Design review: a minibinder for the cytochrome bc1 Rieske subunit

The target is the Rieske iron-sulfur subunit of the cytochrome bc1 complex from Actinomycetes.

Target sequence: MHATRRQALVGTGITLAATAVAGCTTYGDGPAKSDPSDSAGPAPGGGEVIAEVADVPVGSGVIVGDTVVTQPTAGVFKGFSSKCTHKGCTVNEIADGTIHCPCHGSEFNLDGTVAKGPATRPLDAKSVEVEGDSIVLQ

Starting binder sequence: SPNFSARDREDIRRIGRMQYRLYKAAGSPREAIRMLEGLIRMVEREYRGKPELMRELIRRTRAYIRAVEAQQ

A model of the two together, with the target as the first chain:
Amino acid sequence: MHATRRQALVGTGITLAATAVAGCTTYGDGPAKSDPSDSAGPAPGGGEVIAEVADVPVGSGVIVGDTVVTQPTAGVFKGFSSKCTHKGCTVNEIADGTIHCPCHGSEFNLDGTVAKGPATRPLDAKSVEVEGDSIVLQ
Amino acid sequence: SPNFSARDREDIRRIGRMQYRLYKAAGSPREAIRMLEGLIRMVEREYRGKPELMRELIRRTRAYIRAVEAQQ
Repeated sequence: MHATRRQALVGTGITLAATAVAGCTTYGDGPAKSDPSDSAGPAPGGGEVIAEVADVPVGSGVIVGDTVVTQPTAGVFKGFSSKCTHKGCTVNEIADGTIHCPCHGSEFNLDGTVAKGPATRPLDAKSVEVEGDSIVLQ
Repeated sequence: SPNFSARDREDIRRIGRMQYRLYKAAGSPREAIRMLEGLIRMVEREYRGKPELMRELIRRTRAYIRAVEAQQ
């Protein structure tokens, strides 16, 4: 179905949800909350919103505070502590499909397993869930 | 690239939400790929005047297609 409006991006009833996150025009104008690493809006039920699905590229991830959120495969989101398991440094970059620790060069896969030492065990898991367009830390 | 303006970053986020929503709405991996290919064509039409942003949006959408393909 061809949506007749410029906001009809998927050709059906999704156009409104794509542009009206939290009931305002999110395009260019979430100025009080333009930092996407903060809670992205109120999450009913008490879970902390840590990211939007759009903030987590597939095959990559983002680091938000002490949590790493990855999307290793389409529609699958995983959470981890940012604390490297070698000596406790905080991972600081996700590049080329791996999570990088700056201290001694450890790298972790998007499922949290070790890709490159000296770390020898996975990042500690944190449970996340998708609620609407939001990723909620459980 | 980290050189995108705040307005361009908002477009990147908006297209990212569309990628996810198209994937979730699809009834099969093949349908998801067809819908994501449609998103590429929309990007080519709508972002013709911003070629650097257009290329980045296409690159991200193709990465999504590859991820869906790899799950089969």

All structures here are computed models of target and binder, and all binding outcomes are predictions drawn from them, not measurements.

Trial 1. There is reason to expect that p.Leu22Met makes binding to the target stronger. Neither leucine nor the more flexible methionine keeps a lasting target contact from this position in the binder's helix 1. The binder settles differently, but the contacts do not explain the gain. Met22 is carried forward.

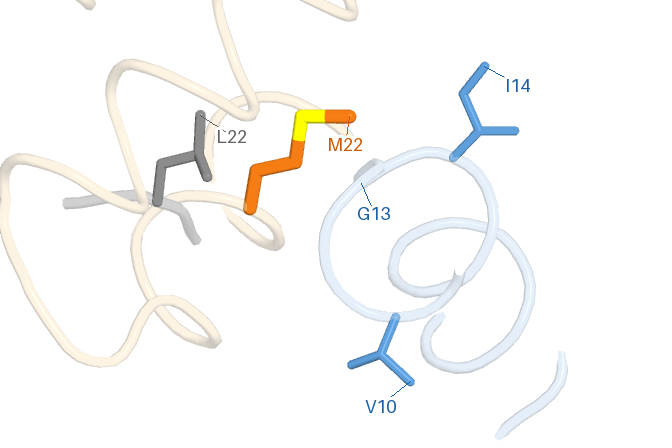
Close-up of p.Leu22Met with target Val10, Gly13 and Ile14; in all close-ups the old side chain is gray, the new one orange and target residues blue. Here and below, any dashes link polar atoms that lie close in one sampled model; some don't hold up in repeat predictions, and the text doesn't count them.

Trial 2. Computed against the running best, p.Tyr23Arg is strongly negative for binding. Binder Tyr23, in helix 1, lies against target loop residues Ala74 and Gly75, whereas arginine only grazes Ala74. These small residues leave their backbone exposed, and a flat ring probably covers it better than a flexible, charged chain. Tyr23 stays.

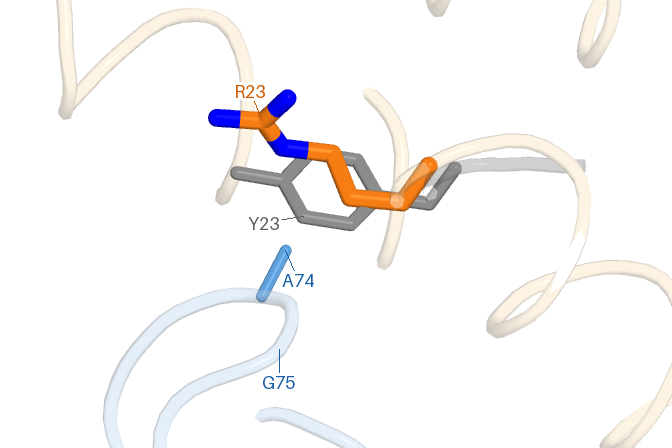
Close-up of p.Tyr23Arg with target Ala74 and Gly75.

Trial 3. Judged against the running best, the p.Glu52His + p.Arg60Lys variant's predicted hold on the target is looser. Both binder positions are in helix 3, and neither has a persistent target contact before or after. The binder moves, but the contacts offer no explanation, and the loss cannot be assigned to either mutation. The pair is dropped.

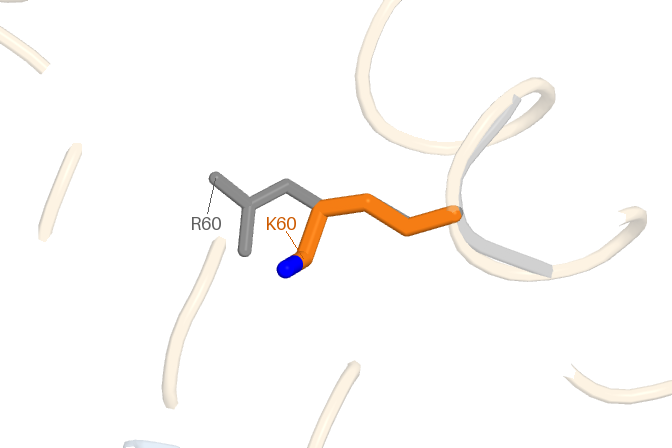
Close-up of p.Arg60Lys, with the old binder laid onto the new pose and no target residue near enough to draw.

Trial 4. If p.Arg13Glu is engineered into this binder, the target is predicted to find it a far looser partner. Arg13, in binder helix 1, forms salt bridges with target Glu52 and Asp55 and rests against Ala54. With glutamate there, the complex cannot be modeled with confidence. Placing a negative charge beside two carboxylates plausibly turns attraction into repulsion. Arg13 is retained.

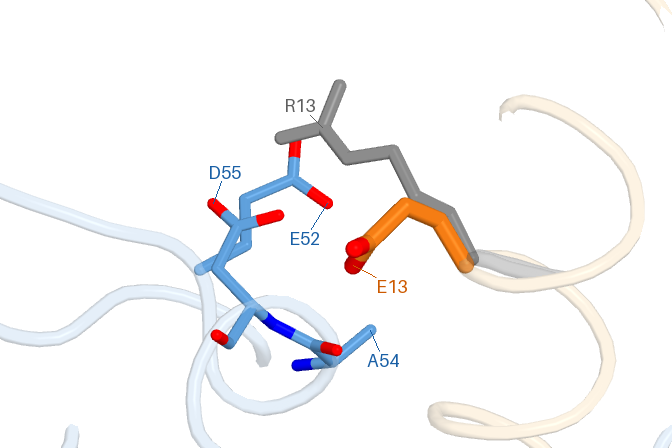
Close-up of p.Arg13Glu with target Glu52, Ala54 and Asp55, the variant laid onto the earlier design's pose.

Trial 5. Modeled engagement of the target by the p.Gln19Ile + p.Glu52His variant intensifies. Binder positions 19 (helix 1) and 52 (helix 3) have no regular target contact in either form. As the binder repositions, however, its Tyr64 gains packing against target Gln71 and a hydrogen bond to the Gly75 backbone, so the benefit may be indirect. Neither mutation is tested alone, and both join the running best.

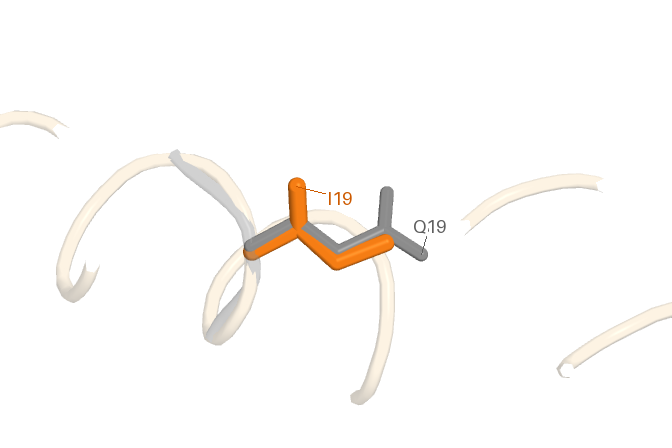
Close-up of p.Gln19Ile, with the old binder laid onto the new pose and no target residue near enough to draw.

Trial 6. There is reason to expect that p.Tyr64Ile makes binding much weaker. From binder helix 3, Tyr64 presses against target Val58, Gln71 and Ala74, and hydrogen-bonds to Gln71 and the Gly75 backbone. The isoleucine variant yields no reliable placement on the target. Isoleucine is hydrophobic but lacks the ring's reach and the hydroxyl, and this partly polar site probably uses both. Tyr64 stays.

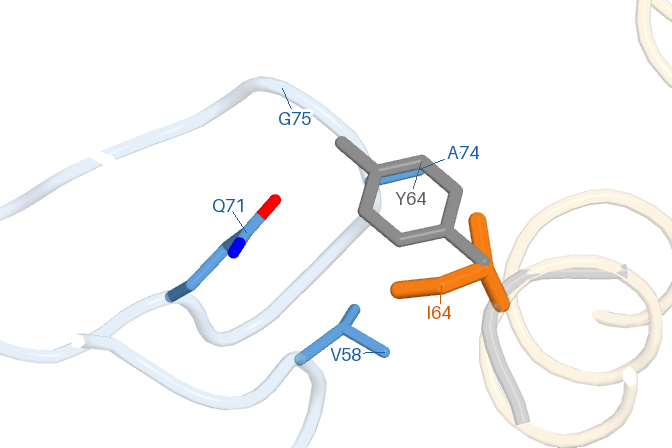
Close-up of p.Tyr64Ile with target Val58, Gln71, Ala74 and Gly75, the variant laid onto the earlier design's pose.

Trial 7. Computed against the running best, p.Pro2Ala is essentially flat for binding. Position 2 sits in the binder's N-terminal loop, where neither residue holds on to the target. Although the binder's placement changes, proline's rigidity seems to matter little here. The mutation is not adopted.

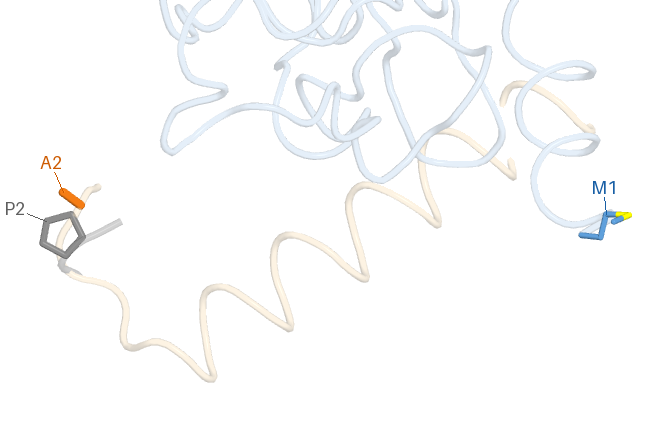
Close-up of p.Pro2Ala with target Met1.

Trial 8. Judged against the running best, the p.Arg21Ala variant's predicted hold is looser. Arg21, in binder helix 1, forms a salt bridge with Asp133 in a target loop. Alanine is short and uncharged and keeps no contact, so the lost charge pair is the likely cause. The penalty is smaller than that for reversing the charge at position 13. Arg21 remains.

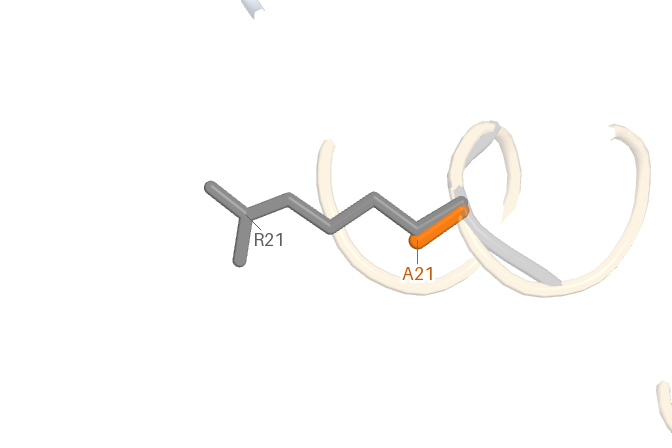
Close-up of p.Arg21Ala, with the old binder laid onto the new pose and no target residue near enough to draw.

Trial 9. If p.Pro2Leu + p.Arg13Leu is engineered into this binder, the target is expected to find it a much looser partner. Binder position 2 still has no stable contact. Leu13 leans on target Ala54 but gives up arginine's packing against Glu52 and its salt bridges to Glu52 and Asp55. Hydrophobic contact seems a poor substitute for charge pairing, though Leu2 may share in the loss. Neither is kept.

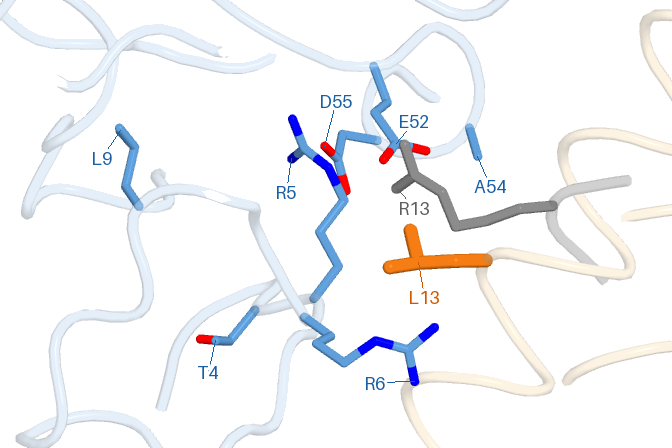
Close-up of p.Arg13Leu with target residues including Glu52, Ala54 and Asp55.

Trial 10. Modeled engagement by the p.Ser1Glu + p.Arg13Asn variant wanes sharply. Binder position 1, in the terminal loop, engages the target with neither side chain. Asn13 merely brushes target Ala54 and Asp55. Both Arg13 salt bridges disappear, as does the one from binder Arg17 to target Glu52. The mutations are not separated, but all three replacements of Arg13 suggest that this acidic patch needs a long, positive side chain. The running best stands.

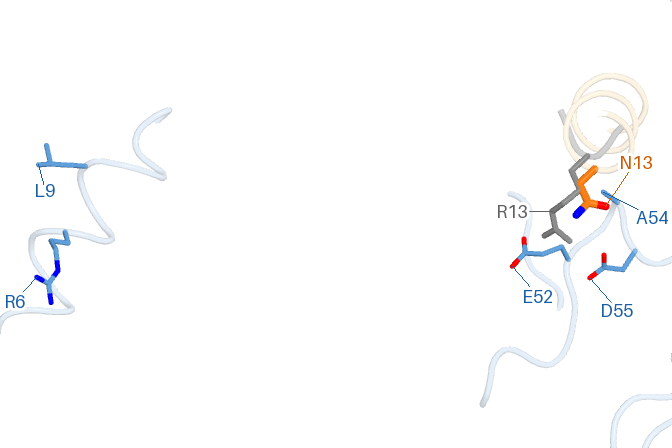
Close-up of p.Arg13Asn with target residues including Glu52, Ala54 and Asp55.

Trial 11. There is reason to expect that p.Ala63Pro makes binding stronger. In binder helix 3, Ala63 only skims target Val58, while proline's compact ring sits against it. The binder readjusts, and its Arg60 gains a hydrogen bond to the target Ala54 backbone. In exchange, binder Tyr23 and Tyr64 lose their contacts with target Gly75, and Tyr64 its packing against Gln71. Proline usually disrupts helices, but here the closer fit and the new bond may outweigh the costs. Pro63 is carried forward.

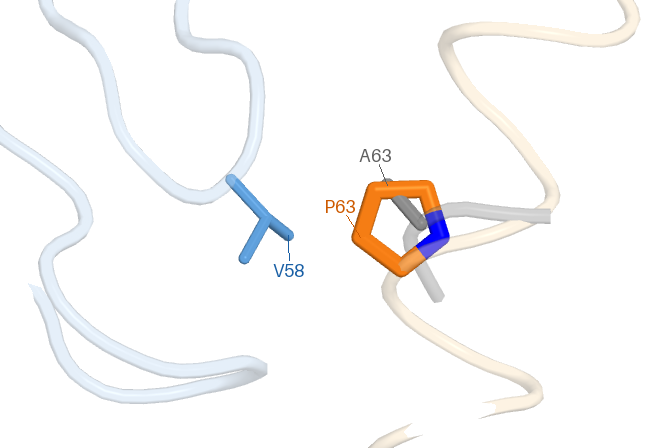
Close-up of p.Ala63Pro with target Val58, the old binder laid onto the new pose.

Trial 12. Computed against the running best, p.Tyr23Trp is roughly flat for binding. Binder Tyr23 now touches target Ala74 and hydrogen-bonds to its backbone. Tryptophan gives up that bond but covers both Ala74 and Gly75, while binder Tyr20 loses contact with target Val130. The exchange appears even, suggesting that a ring matters more here than the hydroxyl. Tyr23 is retained.

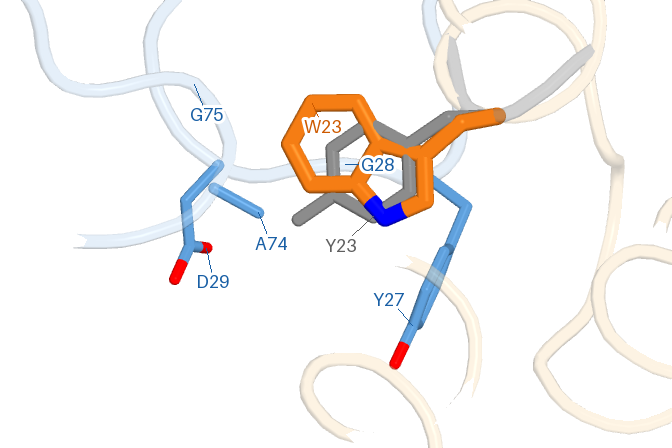
Close-up of p.Tyr23Trp with target residues including Ala74 and Gly75, the old binder laid onto the new pose.

Trial 13. Judged against the running best, the p.Arg60Tyr variant's predicted hold is far looser. Like arginine, tyrosine at binder position 60 hydrogen-bonds to the target Ala54 backbone, and it adds contact with Pro57. The binder shifts, but these contacts do not account for the loss. Charge alone is a doubtful explanation, since the Lys60 variant in trial 3 also fares worse, albeit with a second mutation. Arg60 stays.

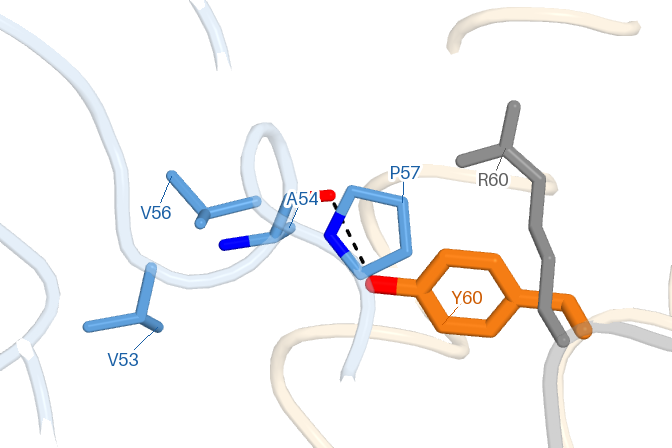
Close-up of p.Arg60Tyr with target Val53, Ala54, Val56 and Pro57, the old binder laid onto the new pose.

Trial 14. If p.Tyr23Ile is engineered into this binder, the target is predicted to find it a far looser partner. Isoleucine still meets target Ala74 but cannot make tyrosine's hydrogen bond to the backbone. Binder Arg60 also loses its bond to target Ala54, and binder Pro63 comes away from Val58. Taken with the arginine and tryptophan results, this suggests that an aromatic ring here helps seat the whole binder. The mutation is dropped.

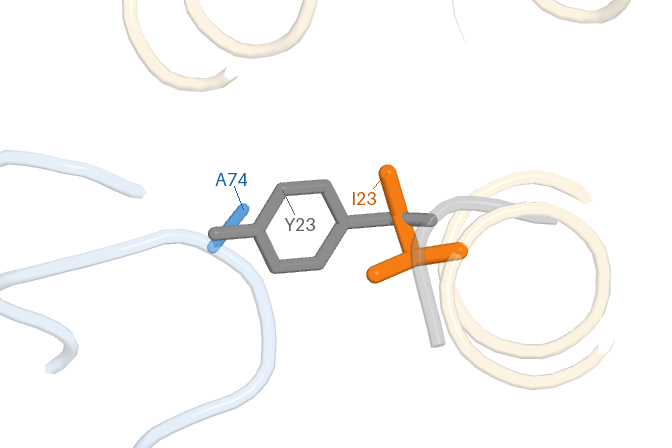
Close-up of p.Tyr23Ile with target Ala74, the old binder laid onto the new pose.

Trial 15. Modeled engagement by the p.Arg21Leu + p.Arg60Met variant wanes steeply. The salt bridge from binder position 21 to target Asp133 is lost, along with the hydrogen bond from position 60 to the Ala54 backbone. Neither nonpolar replacement finds a lasting contact. Single mutations at each position are also unfavorable, so both may contribute, in unknown shares. Both arginines remain.

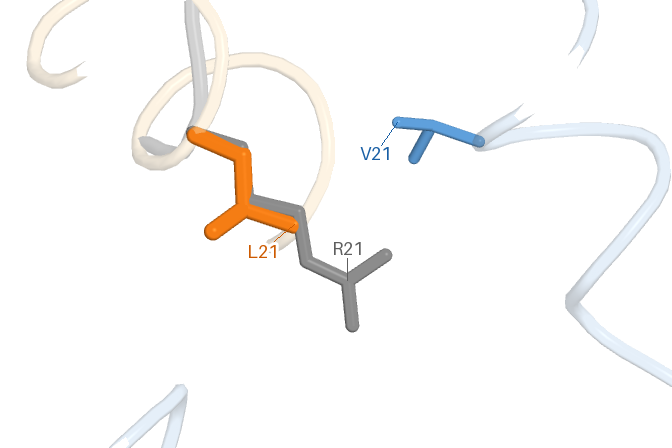
Close-up of p.Arg21Leu with target Val21, the old binder laid onto the new pose.

Trial 16. There is reason to expect that p.Pro63Leu makes binding much weaker. Despite its greater size, leucine makes only glancing contact with target Val58, where proline sits snugly. The binder moves, and its own Gln71 gains a hydrogen bond to the target Ala74 backbone while its Arg60 loses the one to Ala54. With alanine also inferior, proline's shape or its effect on the helix probably matters more than hydrophobic bulk. Pro63 stays.

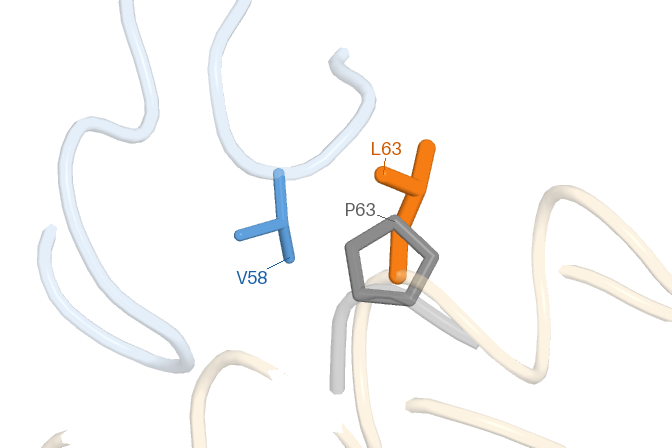
Close-up of p.Pro63Leu with target Val58, the old binder laid onto the new pose.

The best design overall is that of trial 11, carrying p.Gln19Ile + p.Leu22Met + p.Glu52His + p.Ala63Pro. It is predicted to bind far better than the starting design, and its interface is modeled with confidence.

Final binder sequence: SPNFSARDREDIRRIGRMIYRMYKAAGSPREAIRMLEGLIRMVEREYRGKPHLMRELIRRTRPYIRAVEAQQ

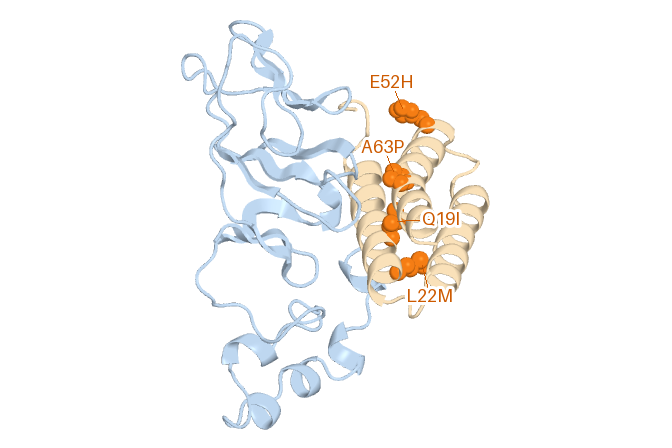
The whole final complex, with the target pale blue, the binder pale orange and side chains that differ from the start as orange spheres.

Along binder helix 1, the predictions favor positive charge facing the target's acidic residues: Arg13 for Glu52 and Asp55, and Arg21 for Asp133. Binder Arg17 also pairs with target Glu52, and binder Tyr20 covers target Val53, Phe77 and Val130, though neither is tested by mutation. Position 23 favors an aromatic ring over target Ala74, with tyrosine and tryptophan about equal.

Along helix 3, the predictions favor Arg60 at the target Ala54 backbone, Pro63 against Val58, and Tyr64 spanning Val58 and Ala74 while hydrogen-bonding to target Gln71. Binder Ile19, Met22 and His52 are worth keeping, although they make no lasting target contact.

The predictions argue against acidic or neutral residues at binder position 13, nonpolar ones at 21, isoleucine in place of Tyr23 or Tyr64, arginine at 23, tyrosine at 60 and leucine at 63. Added contact alone is an unreliable guide, since this target appears to reward matched charges and well-placed rings over extra bulk.